# Designing a minibinder against a HEAT repeat protein

The target is a HEAT repeat domain-containing protein from Okeania sp. KiyG1.

Target sequence, possibly a single domain: MCIRQTAVVELGICWQHDPETIAIIKKVAMSDRSFYVRQTALELFALLGKNDPCAVIMLKKLAESDDNFYVRRSAIQQLALGWHDEPEMFEFFCDRAYCDPFVREEEWEDNPRQTALEAIIEQYQGNTQIFQILSDRTENDLDEQVQKFALKILKGF

Starting binder sequence: SPEEEYLGMKIVQNISAVQSAMRYMADKALDLRAEGINPTDEELFEAFHKVWKRVFKKIEGVDPDSPLVEQQIKKWFEELKAFLAQQ

Predicted structure:
């Protein structure tokens, strides 16, 4: 068990209202060498740092640029849950659904492109572009699991 | 036991992969049911076991063939069956 992961969780539980706690959690989310620790920290930040003025910038950077697909997926999920109403966030999720570089190695892996599609469907019901996006992903995503997910949703239209 | 605690620690350190694998297998079983395909418990366990063996093979410091790993896979299979019965 990683001592740094335990330490980050304890900061969030015991010191959540201290501004230095949020700053530490942000630094850990952006820079820890372990993806487990980065993922833990970003999820804790999303819970505790809703009013942080850099939240959208930081979470978008993690979603676009983290080397680990679990971290990218988690950042997308947190943006969808807490920041879906931010300017241009729909377009950001579209970019993630088209452009995340994930290449499936195992059938159980969670593809961040599918996570972005889930965010689009769940948070932007009624957006007229959703049908076209799902049609594109059914035809053109290289990951069969994303194709099947998109098709299943289209059949429910 | 120390060996059980060690395995538990390794599972926690790899919880993202473990959760993803469990969700994948639950979804696959539900998809088969929706298609009218109802595997026996033995058929379902064989597919389940193969996936878990690959998951544990990727976890450093764990012998995927150990009796404790086999015991853990059997426990998770009972949980999967309980979940499927509720759907």
């Amino acid at each position: 068990m990683c001592i740094r992961q335990t330490a980050v969780v304890e900061l969030g539980i015991c010191w959540q209202h201290d501004p230095e706690t949020i700053a530490i959690i942000k630094k850990v989310a952006m820079s820890d060498r372990s993806f487990y620790v980065r993922q833990t920290a970003l999820e804790l930040f999303a819970l505790l740092g809703k009013n942080d003025p850099c939240a959208v910038i930081m979470l978008k950077k993690l979603a676009e640029s983290d080397d680990n697909f679990y971290v990218r997926r988690s950042a997308i999920q947190q943006l969808a849950l807490g920041w879906h109403d931010e300017p241009e966030m729909f377009e950001f999720f579209c970019d993630r659904a088209y452009c995340d570089p994930f290449v499936r190695e195992e059938e159980w892996e969670d593809n961040p492109r599918q996570t972005a599609l889930e965010a689009i469907i769940e948070q932007y019901q009624g957006n007229t572009q959703i049908f076209q996006i799902l049609s594109d992903r059914t035809e053109n995503d290289l990951d069969e699991q994303v194709q099947k997910f998109a098709l299943k949703i289209l059949k429910g239209f | 036991s120390p060996e059980e605690e060690y395995l538990g620690m390794k599972i926690v350190q790899n919880i993202s992969a473990v959760q993803s694998a469990m969700r994948y297998m639950a979804d696959k079983a539900l998809d088969l049911r929706a298609e009218g395909i109802n595997p026996t418990d033995e058929e379902l366990f064989e597919a389940f076991h193969k996936v878990w063996k690959r998951v544990f093979k990727k976890i450093e410091g764990v012998d995927p063939d150990s009796p404790l790993v086999e015991q853990q896979i059997k426990k998770w299979f009972e949980e999967l069956k309980a979940f499927l019965a509720q759907q």

All structures and binding effects described here are computed predictions, and nothing has been measured.

## Variant 1

V51, on binder helix 2, rests against target W108. What does the swap V51M do to the starting design?

Predicted affinity rises, so this variant becomes the template, the best design so far and the base for further swaps. M51 still meets W108, and its longer, flexible side chain may fit the indole ring more closely. The gain comes even though binder N14 loses its hydrogen bond and packing with target Y36.

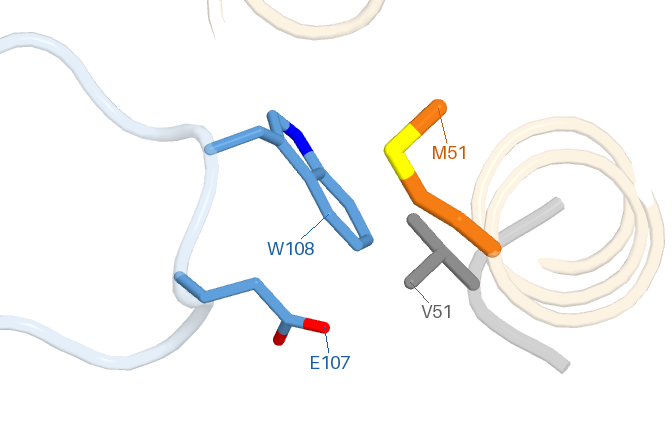
V51M near target E107 and W108, with the old side chain in gray, the new one in orange and target residues in blue. Dashes in these pictures mark polar contacts in a single prediction; some don't hold up in repeat predictions, and the text doesn't count them.

## Variant 2

S16, on binder helix 1, hydrogen-bonds to target Q39 and lies against target Y70. How does S16F fare?

It is predicted to bind worse, and S16 stays. F16 touches target Y36, Q39 and Y70 but cannot make the hydrogen bond. Elsewhere, binder V12 reaches target M1, while binder S20 loses its packing with target W108. The ring's extra contacts probably fail to repay the lost polar interaction.

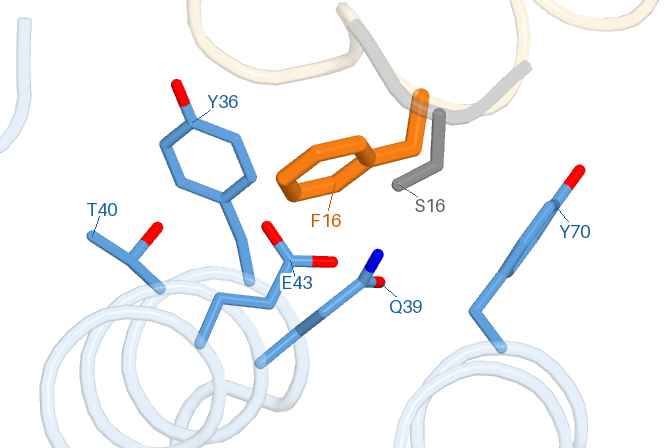
S16F with target Y36, Q39, T40, E43 and Y70.

## Variant 3

Binder S20 touches target W108 and hydrogen-bonds to target D110. Binder R23 forms a salt bridge with D110, close to the positive charge of target R73. What follows from S20M/R23K?

The modelled interface deteriorates, and neither swap is kept. M20 spreads across target F69, Y70, R73, E109 and D110, while K23 finds no lasting partner despite retaining the charge. Losing both polar links to D110 is a plausible cause, though the swaps' effects cannot be separated.

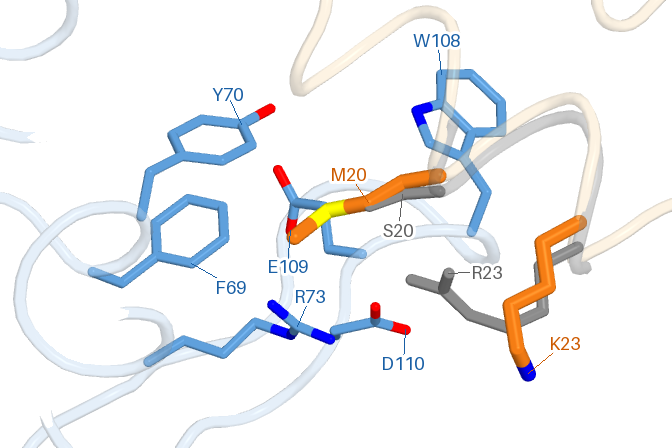
S20M/R23K among target F69, Y70, R73, W108, E109 and D110.

## Variant 4

Binder S20 and V55 meet target W108 from different helices, and S20 also hydrogen-bonds to target D110. What happens with S20G/V55L?

Predicted affinity rises sharply, and both swaps enter the template. G20 only grazes W108 and D110, while L55 sits against W108. Binder Y24 trades contact with W108 for target Q145, and binder M51 gains target E107. Removing one side chain and enlarging another may let the tryptophan settle better between the helices, but neither swap can be credited alone.

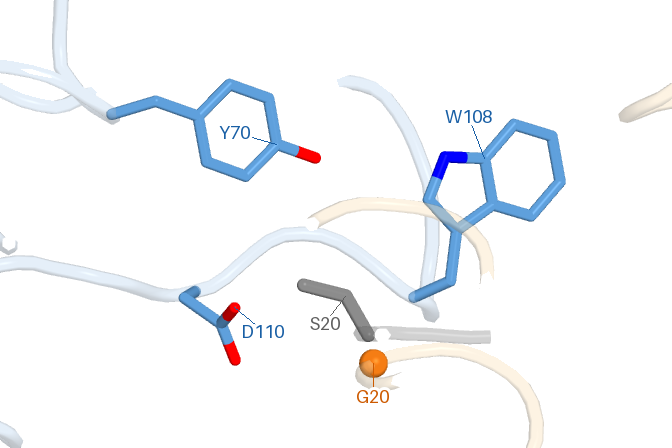
S20G beside target Y70, W108 and D110.

## Variant 5

Binder M9 contacts target M1, and binder M51 lies against target E107 and W108. How does M9T/M51R compare with the template?

The pair is expected to reduce affinity greatly and is dropped. No reliable binding arrangement emerges, so there are no new contacts to interpret. Placing a charge in the hydrophobic packing around W108 could be costly, although M9T may contribute too.

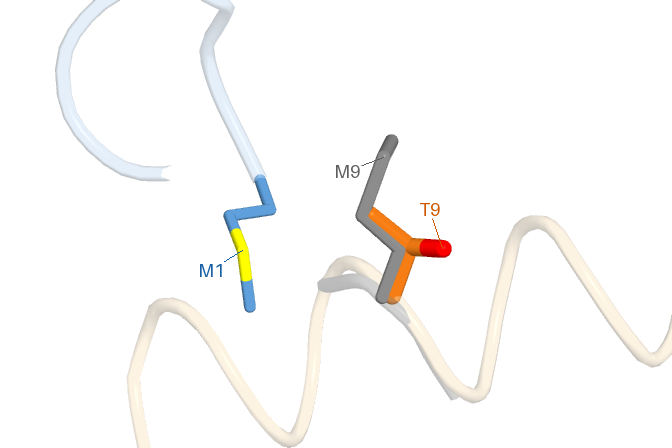
M9T near target M1, with the variant overlaid on the template's pose.

## Variant 6

Binder V12 makes a backbone hydrogen bond with target Y36, while binder S16 hydrogen-bonds to target Q39 and touches target Y70. What is the effect of V12T/S16N?

The variant is predicted to bind better and becomes the template. T12 and N16 preserve those same interactions, while binder Q13 eases away from target M1 and Y36. The contacts do not explain the gain, though asparagine's amide might reach Q39 with better geometry.

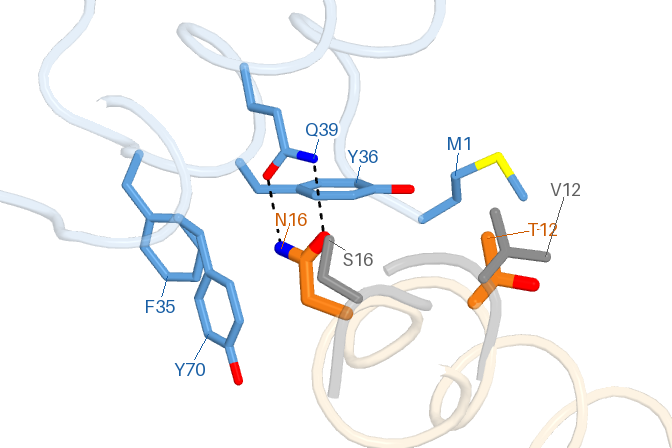
V12T/S16N with target M1, F35, Y36, Q39 and Y70.

## Variant 7

Binder M9 now only brushes target M1, and binder Y24 leans on target E107 and Q145. What does M9Q/Y24F do?

Predicted affinity stays about level, so the template stands. Q9 has no persistent target contact, and F24 keeps both of the tyrosine's partners. This suggests that the ring at position 24 matters more than its hydroxyl.

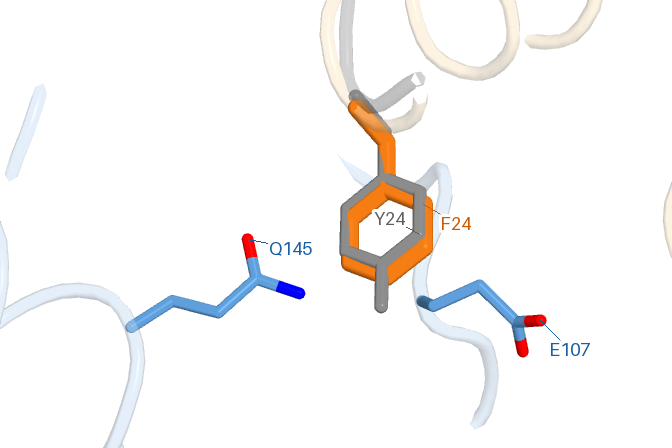
Y24F beside target E107 and Q145.

## Variant 8

Binder M9 skims target M1, whereas P67, on binder helix 3, has no regular target partner. How does M9Q/P67E fare?

The modelled interface is about as good as before, and neither swap is adopted. Neither Q9 nor E67 engages the target consistently, so the added negative charge probably has little to act on.

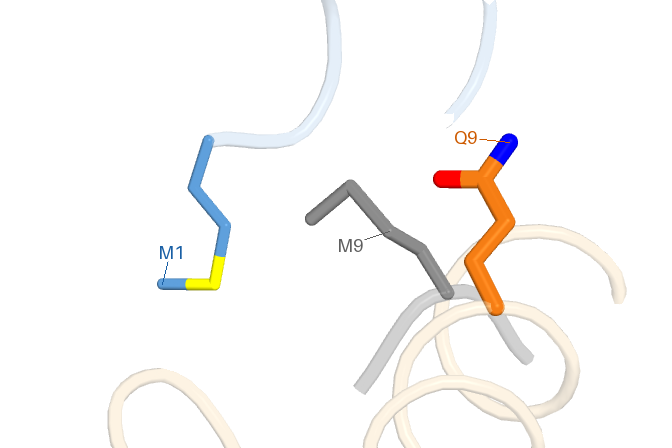
M9Q near target M1.

## Variant 9

Given binder M9's faint contact with target M1, what does M9Q do alone?

It is predicted to bind about equally well, and the template keeps M9. Glutamine gives up the faint contact, which apparently contributes little. This also suggests that Y24F and P67E are each close to neutral, with no effect of M9Q to mask them.

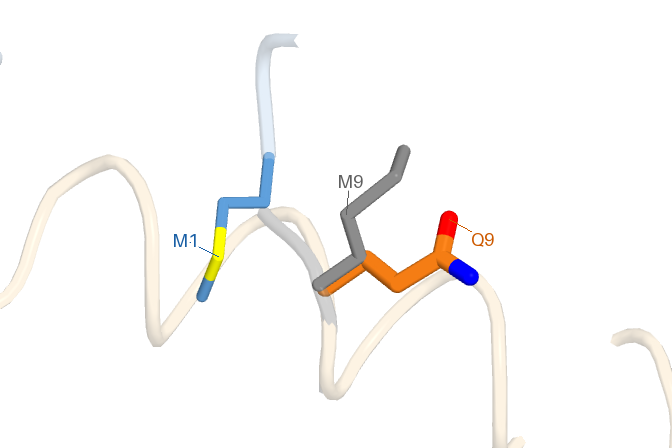
The M9Q swap and target M1.

## Variant 10

Binder I15 lightly touches target Y36, and binder N16 hydrogen-bonds to target Q39 while resting on target Y70. What results from I15R/N16M?

Predicted affinity falls, leaving the template unchanged. R15 forms a salt bridge with target E43, and M16 contacts target Q39, Y70 and R73 without the hydrogen bond. Binder Q13 gains packing with Y36, while binder M51 loses target E107. As with S16F, a bulky nonpolar residue may suit Q39 poorly, but R15's share is unknown.

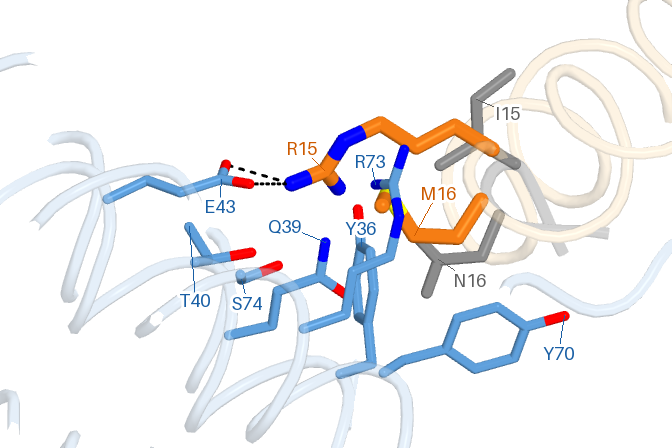
I15R/N16M with nearby target residues, including Y36, Q39, E43, Y70 and R73.

## Variant 11

Binder N16 engages target Q39 and Y70, and binder M51 spans target E107 and W108. What happens when N16S/M51V restores both starting residues?

The modelled interface deteriorates, so N16 and M51 remain. S16 keeps the Q39 hydrogen bond and the Y70 contact, but V51 reaches only W108, and binder Y24 loses target Q145. Valine's shorter reach is a likely contributor, consistent with variant 1.

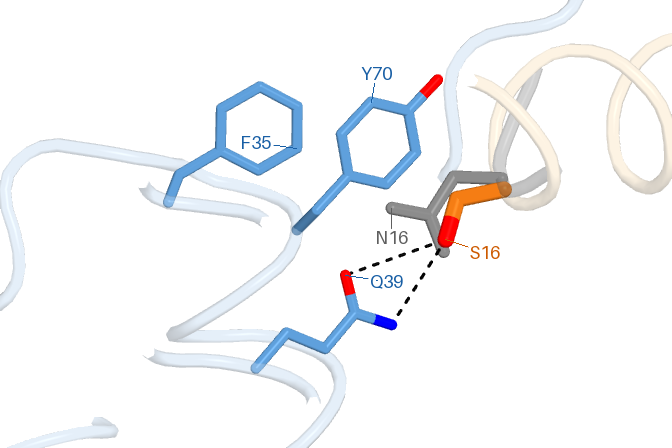
N16S beside target F35, Q39 and Y70.

## Variant 12

Binder R23 pairs with the negative target D110 but also sits near the positive target R73. What is the net effect of R23M?

The swap is expected to reduce affinity and is not kept. M23 makes no sustained contact with the target. Since this single swap removes both attraction and repulsion, the salt bridge appears to be worth more than the nearby like charge costs.

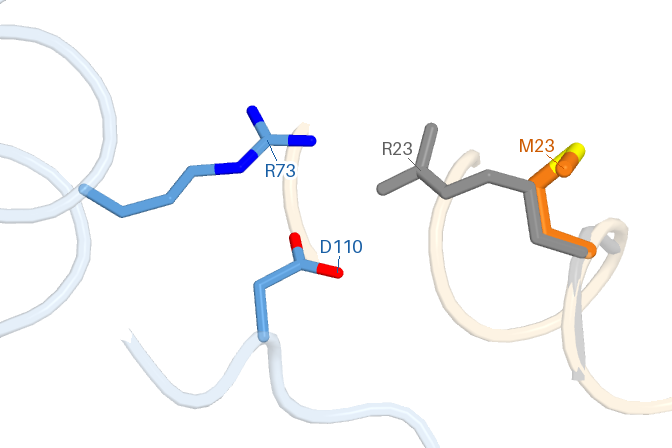
R23M with target R73 and D110.

## Variant 13

Binder R23 bridges to target D110, and binder M51 touches target E107 and W108. How does R23W/M51S compare?

It is predicted to bind far worse, and the template holds. W23 finds no stable partner, while S51 hydrogen-bonds to E107 but leaves W108. Binder K58 also loses W108, and binder Y24 loses target Q145. The drop exceeds that of R23M, perhaps because thinner packing around W108 compounds the missing salt bridge.

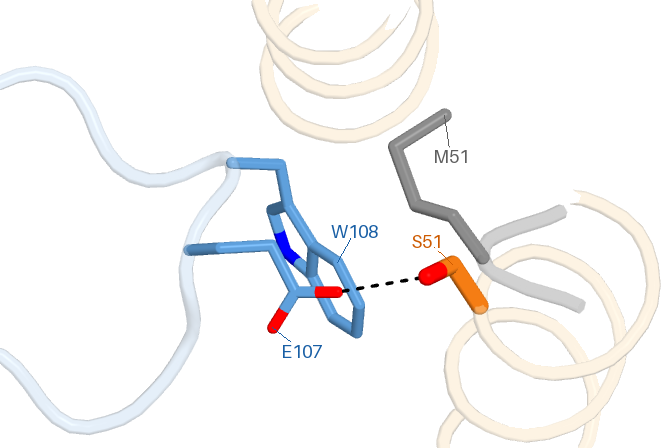
M51S next to target E107 and W108.

## Variant 14

Binder I15 makes glancing contact with target Y36. What does I15M change?

Predicted affinity hardly moves, and I15 is retained. M15 does not settle against the target, which suggests that isoleucine's light touch on Y36 adds little.

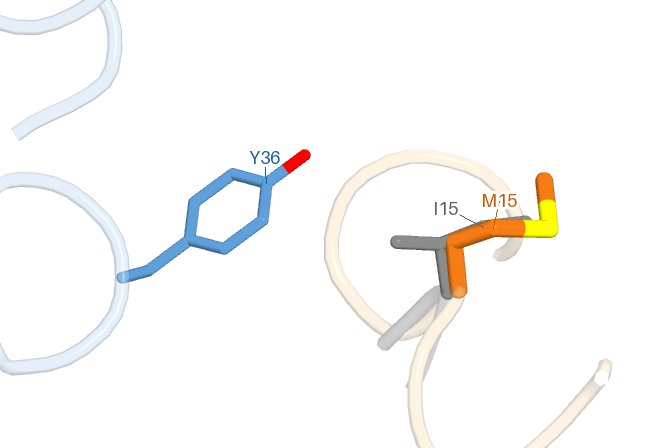
I15M near target Y36.

## Variant 15

Binder M9 just reaches target M1, and W76, on binder helix 3, has no lasting target contact. What follows from M9Q/W76F?

Modelled binding is essentially unchanged, so the template stays. Neither new residue holds on to the target. M9Q is already neutral alone, and the smaller aromatic ring at position 76 seems to be tolerated as well.

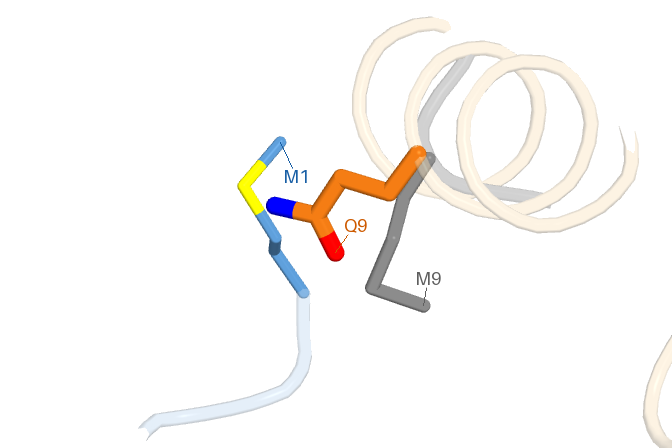
M9Q alongside target M1.

## Variant 16

Binder R54 forms salt bridges with target E106 and E107, and both it and binder L55 press against target W108. What does R54F/L55V do?

Predicted affinity falls steeply, and both swaps are discarded. The binder cannot be placed on the target with confidence. Earlier designs dock with V55, so suspicion falls on phenylalanine's inability to pair with the glutamates, though a shorter residue at 55 may also matter now that position 20 is glycine.

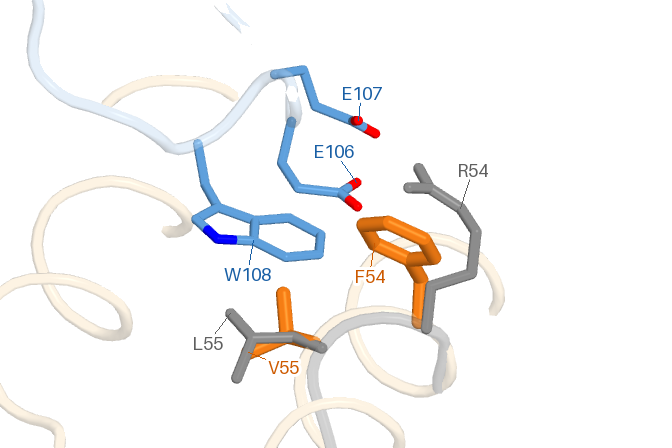
R54F/L55V overlaid on the template's pose, with target E106, E107 and W108.

## Variant 17

Binder Q13 grazes target M1 and Y36, while binder L55 rests on target W108. How does Q13W/L55F fare?

The modelled interface deteriorates severely, and neither swap is retained. W13 contacts target M1, C2, Q5 and Y36, and F55 still meets W108, but binder T12 loses its backbone hydrogen bond with Y36. Either large ring could be shifting the binder out of its preferred fit.

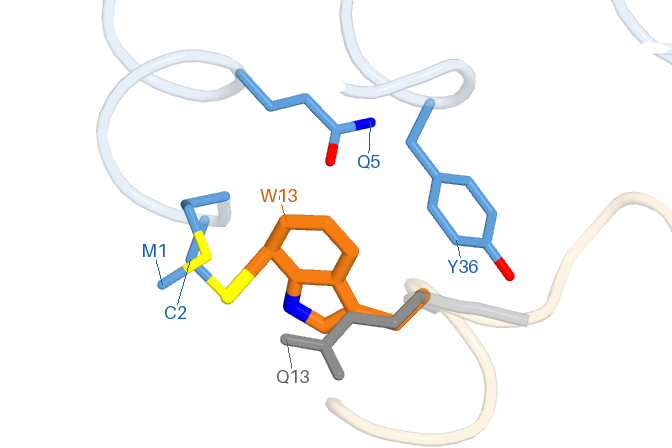
Q13W among target M1, C2, Q5 and Y36.

## The final design and what the target favors

The best design is variant 6, which carries V12T/S16N/S20G/V51M/V55L and is predicted to bind far better than the starting binder.

Final sequence: SPEEEYLGMKITQNINAVQGAMRYMADKALDLRAEGINPTDEELFEAFHKMWKRLFKKIEGVDPDSPLVEQQIKKWFEELKAFLAQQ

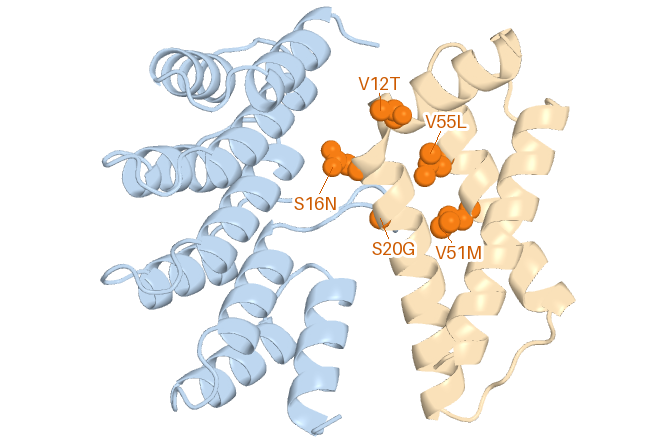
The whole final complex, with the target in pale blue, the binder in pale orange and side chains that differ from the start as orange spheres.

The predictions favor a binder that meets the target's E106–D110 loop with both hydrophobic packing and positive charge. Around target W108, they favor methionine at binder position 51 and leucine at 55, the latter together with glycine at 20. Binder R54 and K58 also lie against W108, with R54 pairing with target E106 and E107, and K58 with E106. At binder position 23, only arginine among the residues tried holds target D110.

Along helix 1, the predictions favor a small polar residue at 16 that hydrogen-bonds to target Q39 and touches target Y70. The best combination is N16 with T12, which keeps a backbone hydrogen bond with target Y36. Either tyrosine or phenylalanine at 24 serves against target E107 and Q145. Binder D31 forms a salt bridge with target K152 in the final model, although no swap tests it.

The predictions disfavor variants that replace binder R23 or R54, put a bulky nonpolar residue at 16, shorten or charge position 51, or add large rings at 13 and 55 together. The binder swaps M9Q, I15M, P67E and W76F appear to matter little. Larger side chains that touch more of the target repeatedly come with lower predicted affinity when a hydrogen bond or salt bridge is lost along the way.